Editing a minibinder against the small subunit of nitrite reductase

The binder covered a strand edge and neighbouring loops on the nitrite reductase (NADH) small subunit from Actinomycetes, a surface of aliphatic side chains, exposed backbone and several polar groups. Nothing was measured: all structures and effects on binding here were computed.

Target sequence: MKITPGEGAVDWIRVCALDAVPRDGAVAVLVGDAQVTVVRLADDTLYAVSHRDPVSGANVMARGIVGSATVDGVEVPTITSPMFKQVYDLRDGRCLTDRGAVLATWEVRLHGGDVEIGPTRVGAGSATAADGPTDTEVATTS

Starting binder sequence: GVEYLAIEKLSDDIYRLKAKIDGTYASGTVEPVSDNNLYLIRQESDFSTEILKEFREMIKKARQ

Backbone model:
Amino acid sequence: MKITPGEGAVDWIRVCALDAVPRDGAVAVLVGDAQVTVVRLADDTLYAVSHRDPVSGANVMARGIVGSATVDGVEVPTITSPMFKQVYDLRDGRCLTDRGAVLATWEVRLHGGDVEIGPTRVGAGSATAADGPTDTEVATTS
Amino acid sequence: GVEYLAIEKLSDDIYRLKAKIDGTYASGTVEPVSDNNLYLIRQESDFSTEILKEFREMIKKARQ
């Protein structure tokens, strides 16, 4: 199935210029009604996750350490909370160090030099859970 | 509750956020980067989203 821009009804929200996000780093942006952390890997891959650390309750994720972890033989990109060493998989927000915690994520794209995010969290339990058993489902899938 | 919220313009695009909430001082530094988005450059304090939205409105009015 092709992804058709403008169809499938995502109201992309401009967040910041790509150049505003340091490589292997993150920034926080108040976007609409959410505090969002935008992460940029060394190869310019982008992720958008909640700025609120669900374990500590603090809005701190942009100050976290961007890195990677090996999970079941696969290297995955991560961000580590500055509060309590919780390590989150940037792809789907699952916490690798506390299986009950999930960091919300947004779709993100680069459009005309700008980072844009989708309006809605992605990945957590809402994605027609039937196929989520690979590595996108963490704690509460139903 | 909120005792006060104040903003201070540091430059054309950078604002200092100052607040006293439940007797505690809070602060941060932001940059408006589009219509309704604030770049949270430095956060000495953990502002709730509701409080940041108030600051966003204050900055919008100051820039009119």
């Amino acid at each position: 199935m092709k992804i058709t821009p403008g169809e499938g009804a995502v109201d992309w929200i401009r967040v910041c210029a790509l150049d505003a996000v340091p490589r292997d780093g993150a920034v926080a942006v108040l976007v609409g009604d959410a505090q969002v952390t935008v992460v940029r890997l060394a190869d310019d891959t982008l992720y958008a996750v909640s700025h609120r650390d669900p374990v500590s309750g603090a809005n701190v994720m942009a100050r976290g350490i961007v890195g990677s972890a090996t999970v079941d033989g696969v290297e995955v990109p991560t961000i580590t909370s500055p509060m309590f060493k919780q390590v989150y998989d940037l792809r789907d927000g699952r916490c690798l160090t506390d299986r009950g915690a999930v960091l919300a994520t947004w779709e993100v794209r680069l459009h005309g030099g700008d980072v844009e995010i989708g309006p809605t969290r992605v990945g957590a339990g809402s994605a027609t859970a039937a196929d989520g058993p690979t590595d996108t489902e963490v704690a509460t899938t139903s | 509750g909120v005792e006060y919220l104040a903003i201070e313009k540091l430059s054309d695009d950078i604002y200092r956020l100052k607040a006293k909430i439940d007797g505690t001082y809070a602060s941060g530094t932001v940059e408006p980067v589009s219509d309704n988005n604030l770049y949270l450059i430095r956060q000495e304090s953990d502002f709730s989203t509701e409080i940041l939205k108030e600051f966003r409105e204050m900055i919008k009015k100051a820039r009119q």

At the start, Leu38 and Leu40 in the binder's fourth strand made backbone hydrogen bonds with target Leu30 and Ala28. Binder Gln43 reached target His51, the following loop met target Gln35 and Asn59, and the binder's helix lay over target Leu30, Gly32, Asp33 and Gln35. Each mutant was built on the best design so far, called the working design.

The Lys53→Ile mutant's estimated affinity was close to that of the starting design. This helix position traded a salt bridge with target Asp33 for packing against the same residue, suggesting that the charge pair was dispensable. The edit was not kept.

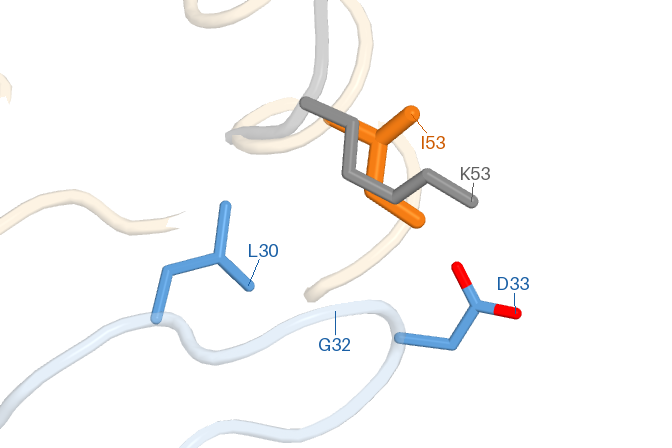
Binder edit Lys53→Ile, with the old side chain gray, the new one orange, and target Leu30, Gly32 and Asp33 blue. Here and below, any dashes link polar atoms that lie close in one sampled model; the text goes by what most predictions agree on, which may be fewer bonds.

With Leu38→Phe, the binder's predicted hold on the target loosened. Leucine had packed against target Leu30 and paired with its backbone, whereas phenylalanine lay against target Ile13, Val31 and Gly32 in a shifted pose. Binder Leu40 also lost its backbone bond to target Ala28. The new packing probably could not repay the disturbed strand pairing, and Leu38 stayed.

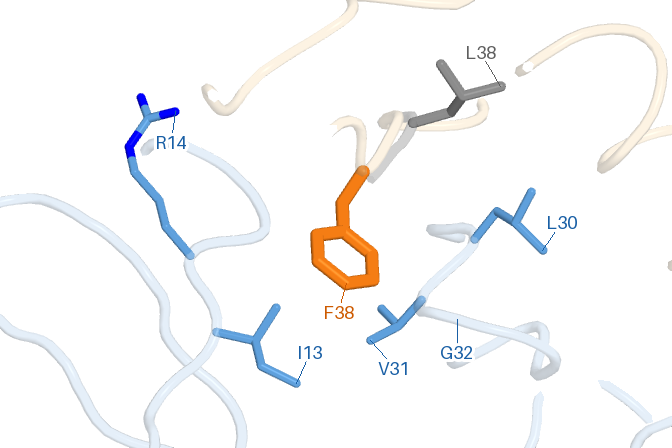
Leu38→Phe near target Ile13, Leu30, Val31 and Gly32, with the old binder overlaid on the new pose.

The model indicated that Asn37→Phe weakened the interface. This fourth-strand position gave up a hydrogen bond to the backbone of target Arg14, kept contact with target Val31 and added Ile13. Binder Tyr39 also stopped packing against target Ala20. The ring may have been too bulky for this corner, and it was dropped.

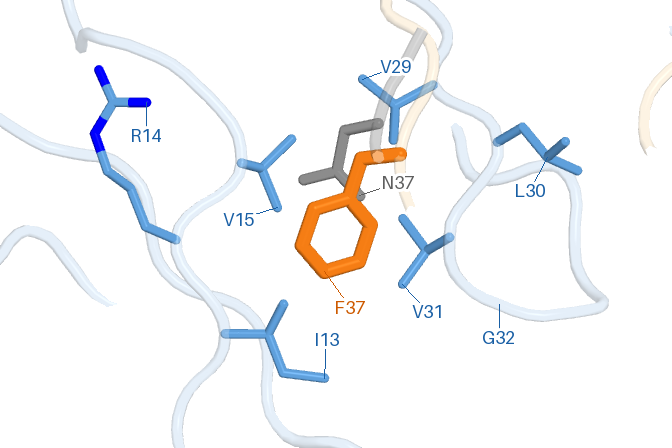
Asn37→Phe among target Ile13, Arg14, Val15 and Val31.

Tyr39→Leu made the binder stickier toward the target in the prediction. On the fourth strand, tyrosine had touched target Ala20 and Val27 and hydrogen-bonded to the Ala20 backbone. Leucine kept only the Val27 contact, while binder Gln43 gained a bond to the backbone of target Asn59. An aliphatic side chain may suit this nonpolar patch, though the contacts did not fully explain the gain. This mutant became the working design.

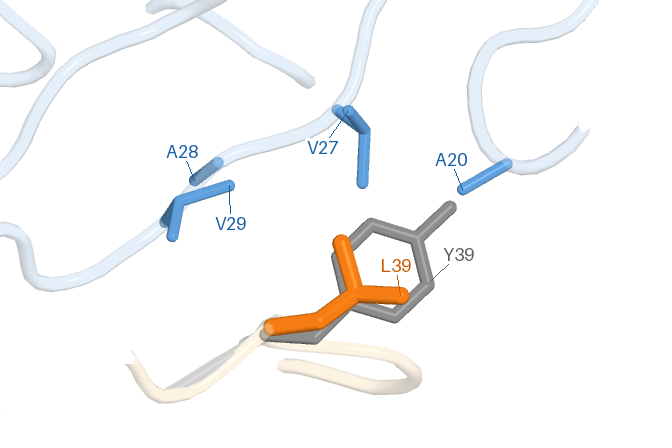
Tyr39→Leu beside target Ala20, Val27, Ala28 and Val29.

The mutant combining Val33→Ile, Ser34→Asp and Leu52→Tyr had an estimated affinity near that of the working design. In the third strand, position 33 exchanged a backbone hydrogen bond with target Arg14 for packing on Val15, and position 34 remained peripheral. In the helix, tyrosine covered target Leu30 and Gln35 as leucine had. Binder Asn37 changed partners, and binder Gln43 lost its new bond. Gains and losses may have cancelled, and none of the edits was kept.

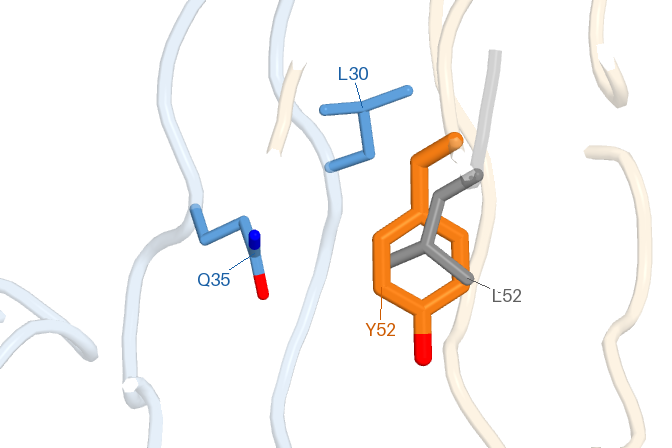
Leu52→Tyr beside target Leu30 and Gln35.

With Thr49→Val, the modelled hold on the target slackened. This helix threonine had hydrogen-bonded to target Gln35. Valine, similar in shape but with a methyl in place of the hydroxyl, merely rested against target Asp33 and Gln35. The missing bond was the likely cost, and Thr49 was retained.

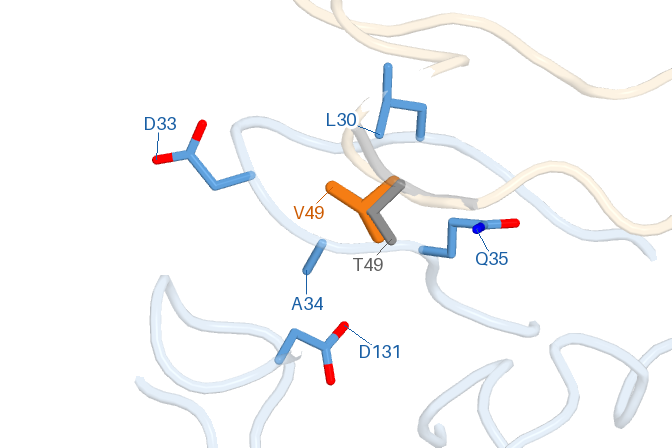
Thr49→Val near target Asp33, Ala34 and Gln35, with the old binder overlaid on the new pose.

Together, Leu40→Thr, Asp46→Gln and Lys53→Asn greatly weakened the predicted interface. Before, strand residue Leu40 had paired with target Ala28, loop residue Asp46 had hydrogen-bonded to target Asn59, and helix residue Lys53 had formed a salt bridge with target Asp33. The mutant could not be placed reliably on the target, so its contacts were unknown and no single edit could be blamed. All were discarded.

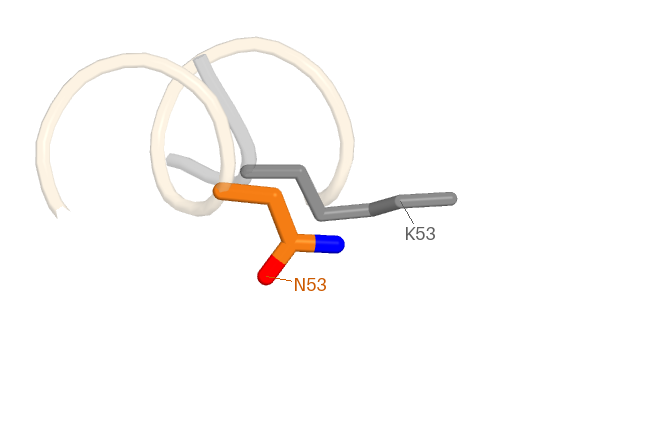
Lys53→Asn, with the old binder overlaid on the new pose.

The Asn37→Ala mutant's affinity was estimated to be higher than that of the working design. Asparagine had bonded to the backbone of target Arg14 and Val15 and touched Val31. Alanine simply packed against Val15, while binder Val33 gained packing on target Arg14 and Val15, and binder Leu39 reached target Cys16. A small nonpolar side chain apparently let its neighbours settle closer. Ala37 joined Leu39 in the working design.

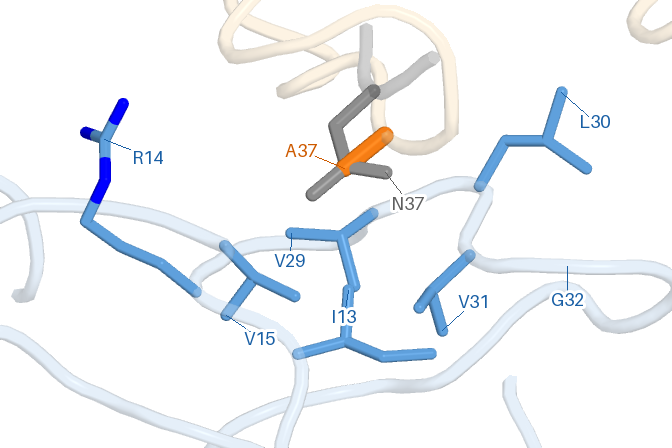
Asn37→Ala among target Ile13, Arg14, Val15 and Val31.

With Pro32→Phe, Lys53→Ile and Glu54→Arg, the computed hold tightened. Neither position 32 in the third strand nor position 54 in the helix made lasting contact with the target, before or after. Ile53 kept lysine's packing on target Leu30 and Asp33 without the salt bridge. Binder Val33 lost its backbone bond to target Arg14, and binder Gln43 its packing on target His51. These contacts did not explain the gain, and Lys53→Ile alone had been neutral earlier. The edits were carried forward as a set.

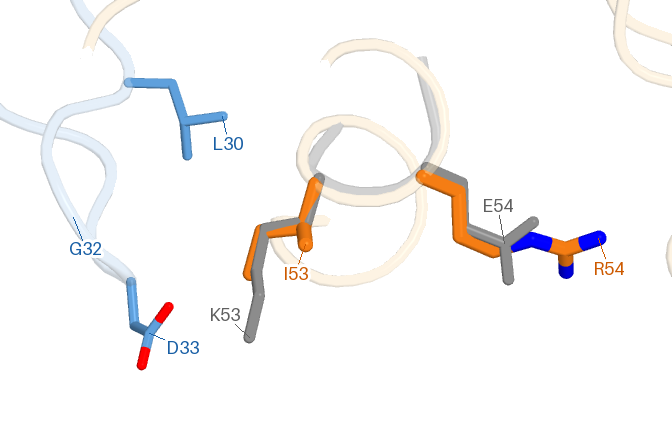
Lys53→Ile and Glu54→Arg with target Leu30, Gly32 and Asp33.

According to the model, Ser48→His left the interface about as strong as before. The loop serine had only grazed target Gln35 and Asn59, and histidine grazed Gln35 alone, while binder Thr49 added packing on that residue. The position seemed too peripheral to matter much, and Ser48 stayed.

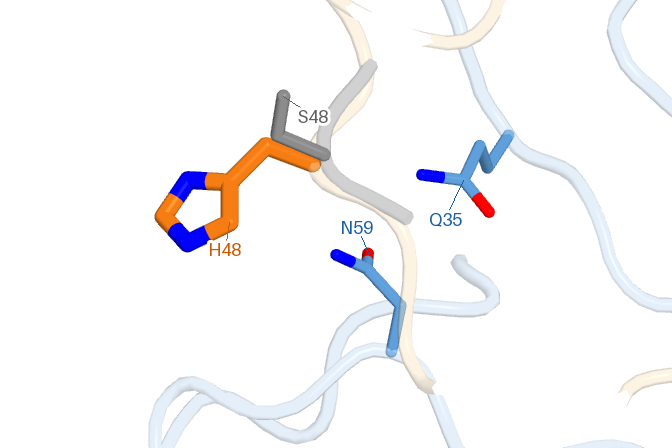
Ser48→His near target Gln35 and Asn59.

Leu38→Lys, Leu40→Ile and Ile53→Val were predicted to make the binder far less sticky. Lys38 moved to target Arg14, Val15 and Val31, Ile40 lay against target Cys16 and Val29, and Val53 kept target Leu30 but lost Asp33. The backbone bonds to target Leu30 and Ala28 passed from binder positions 38 and 40 to 39 and 41, so the strand had slipped by one residue. Binder Asn36 also lost its bond to target Gly32. This slip plausibly caused the loss, and the mutant was set aside.

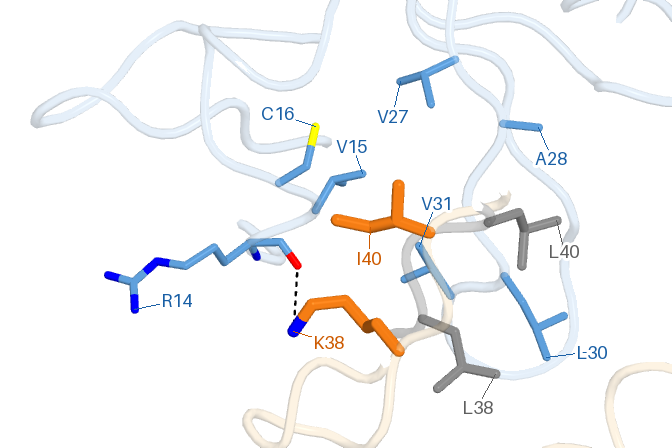
Leu38→Lys and Leu40→Ile with target Arg14, Val15, Cys16, Ala28, Leu30 and Val31.

The mutant carrying Leu38→Phe, Leu39→Phe and Ile53→Met had a lower estimated affinity than the working design. This time Phe38 preserved the backbone bond and packing with target Leu30. Phe39 added target Ala20 to Cys16 and Val27, and Met53 touched the same residues as isoleucine. The contacts offered no clear cause, although Phe38 had also fared worse alone. The edits were not adopted.

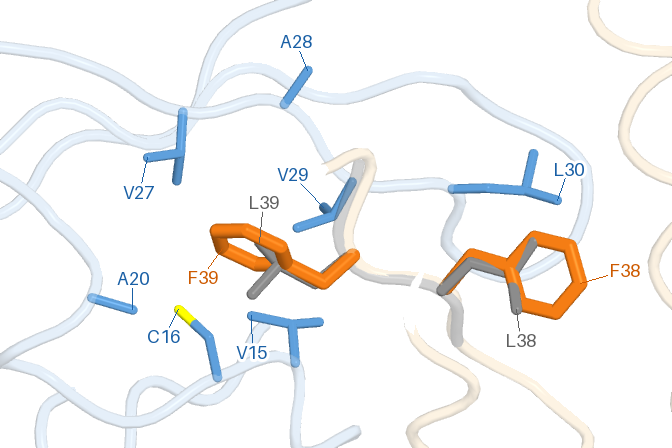
Leu39→Phe and Leu38→Phe with target Cys16, Ala20, Val27 and Leu30.

With Leu40→Trp, Asp46→Leu and Leu52→Ser, the predicted hold was essentially unchanged. Trp40 kept leucine's contacts with target Ala28 and Val29 and added a hydrogen bond to target Gln35. Leu46 left target Asn59 for Val60, Arg63 and Ala139, pairing with the Ala139 backbone, while the smaller Ser52 kept target Leu30 but lost Gln35. Binder Gln43 and Glu44 gained backbone bonds to target Arg63 and Thr141. New contacts may have offset the lost ones, and the working design stood.

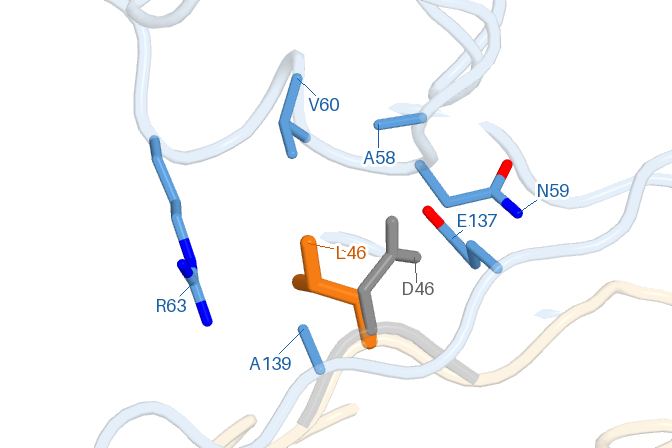
Asp46→Leu near target Asn59, Val60, Arg63 and Ala139, with the old binder overlaid on the new pose.

In the model, Asn36→Tyr, Thr49→Phe and Arg56→Met weakened the interface sharply. Loop residue Tyr36 kept the backbone bond to target Gly32. In the helix, Phe49 lost the bond to target Gln35 and leaned on Asp33, which binder Ile53 no longer touched. Met56 retained neither arginine's packing on target Leu30 nor its bond to the Gly32 backbone. The damage probably lay in the helix, though it could not be divided between the edits, and all were rejected.

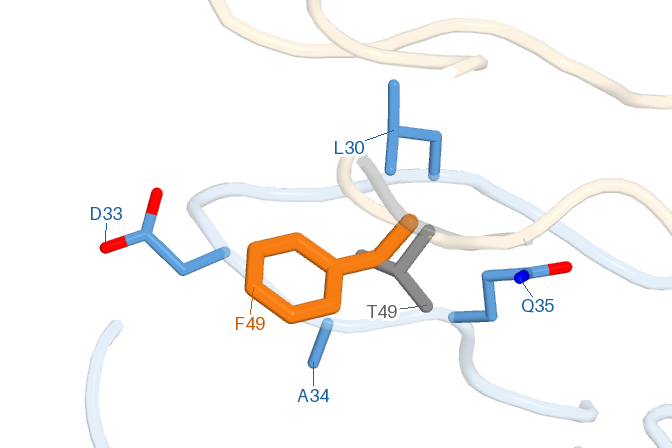
Thr49→Phe beside target Leu30, Asp33, Ala34 and Gln35.

Val33→Asp, Ala37→His and Leu38→Gly rendered the modelled binder much less sticky. Asp33 of the binder replaced packing on target Arg14 and Val15 with a salt bridge to Arg14. His37 lost target Val15, and Gly38 only brushed target Leu30. The pose shifted, and binder Leu39 took over the backbone pairing with Leu30. The salt bridge apparently could not make up for lost packing and a displaced strand, so nothing was kept.

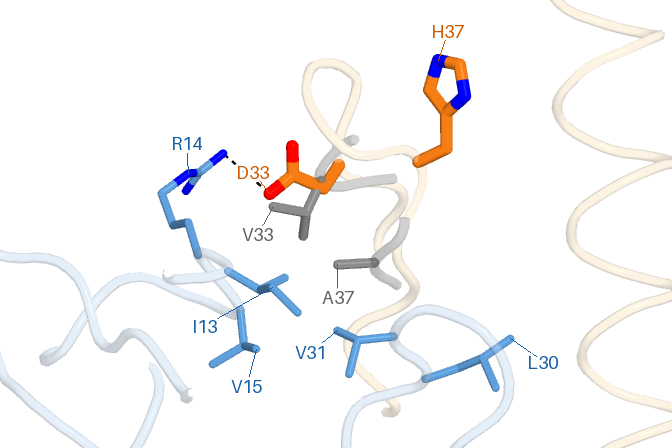
Val33→Asp and Ala37→His with target Ile13, Arg14, Val15 and Val31.

The Leu39→Met mutant's computed affinity was similar to that of the working design. Methionine kept target Cys16 and exchanged Val27 for Ala20 and Val29. This nonpolar patch seemed to accept either flexible hydrophobic side chain, and Leu39 remained.

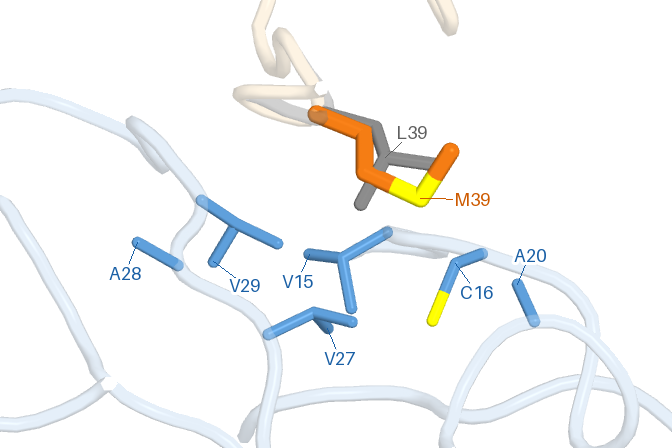
Leu39→Met among target Cys16, Ala20, Val27 and Val29.

With Ser48→Asn, the expected hold hardly changed. Like serine, asparagine only skimmed target Gln35 and Asn59, again suggesting that this loop side chain contributed little. The edit was not retained.

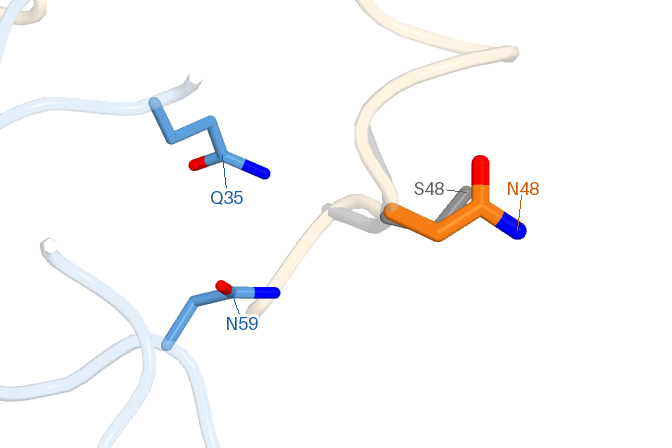
Ser48→Asn near target Gln35 and Asn59.

Leu39→Tyr, Gln43→Glu and Phe47→Ile left the modelled strength of the interface about the same. Tyr39 added target Ala20 to Cys16 and Val27. Glu43 kept the hydrogen bond to target His51 and gained a salt bridge with target Arg63. Loop residue 47 still bonded to target Gln35 through its backbone. Tyrosine had earlier fared worse than leucine, so its cost may depend on the surrounding sequence. The working design was unchanged.

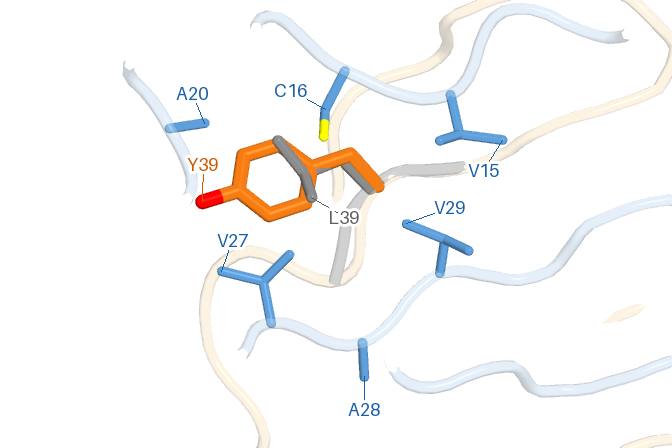
Leu39→Tyr among target Cys16, Ala20 and Val27.

Gln43→Glu alone made the binder neither more nor less sticky in the prediction. This fourth-strand residue kept its bond to target His51, packed against it and again paired with target Arg63, while binder Asn36 gained contact with target Ile13. The cost of stripping water from the charges may have cancelled their attraction. Gln43 stayed.

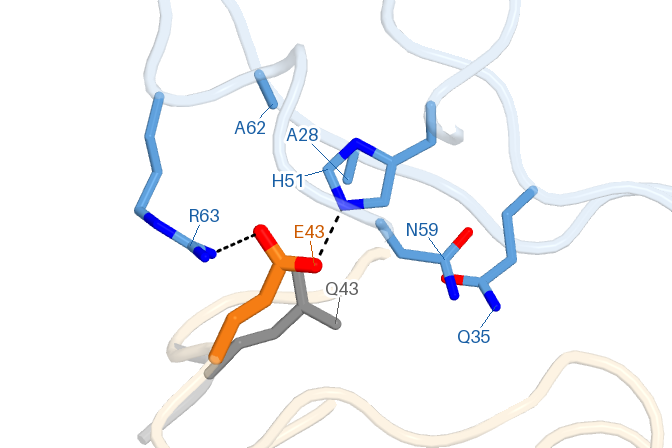
Gln43→Glu near target His51, Asn59 and Arg63.

The best design overall carried Pro32→Phe, Asn37→Ala, Tyr39→Leu, Lys53→Ile and Glu54→Arg, and was predicted to bind far better than the starting design.

Final binder sequence: GVEYLAIEKLSDDIYRLKAKIDGTYASGTVEFVSDNALLLIRQESDFSTEILIRFREMIKKARQ

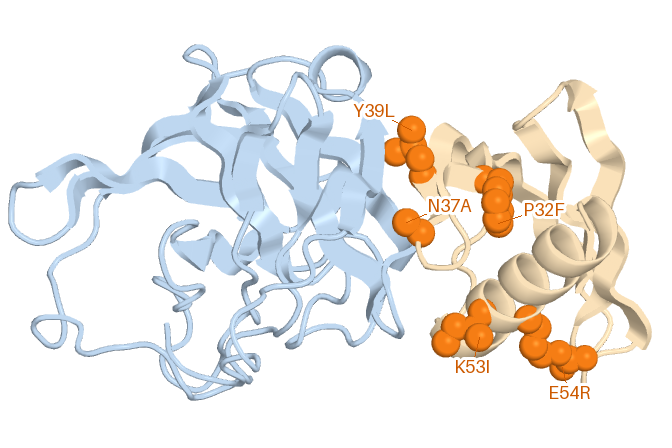
The final complex, with the target pale blue, the binder pale orange and the side chains that differ from the start as orange spheres.

The predictions favored a binder that paired with the target's strand edge in one register, with binder positions 36, 38 and 40 bonded to the backbone of target Gly32, Leu30 and Ala28. They preferred leucine at 38, a small alanine at 37 against target Val15, and leucine or methionine at 39 near target Cys16, with Val33 packing alongside. Leucine served at 40, where tryptophan was tolerated in one combination.

On the binder's helix, they favored the Thr49 hydroxyl for target Gln35 and, less certainly, Arg56 for target Leu30 and Gly32, with Leu52 and Ile53 also covering Leu30. Binder Gln43 and Asp46 supplied polar partners for target His51 and Asn59, though each was replaced in some mutant without a net loss, and position 48 tolerated both edits tried. The predictions argued against bulky rings at 37 or 38, nonpolar replacements at 49 and combinations that shifted the strand, and they showed no gain from added salt bridges.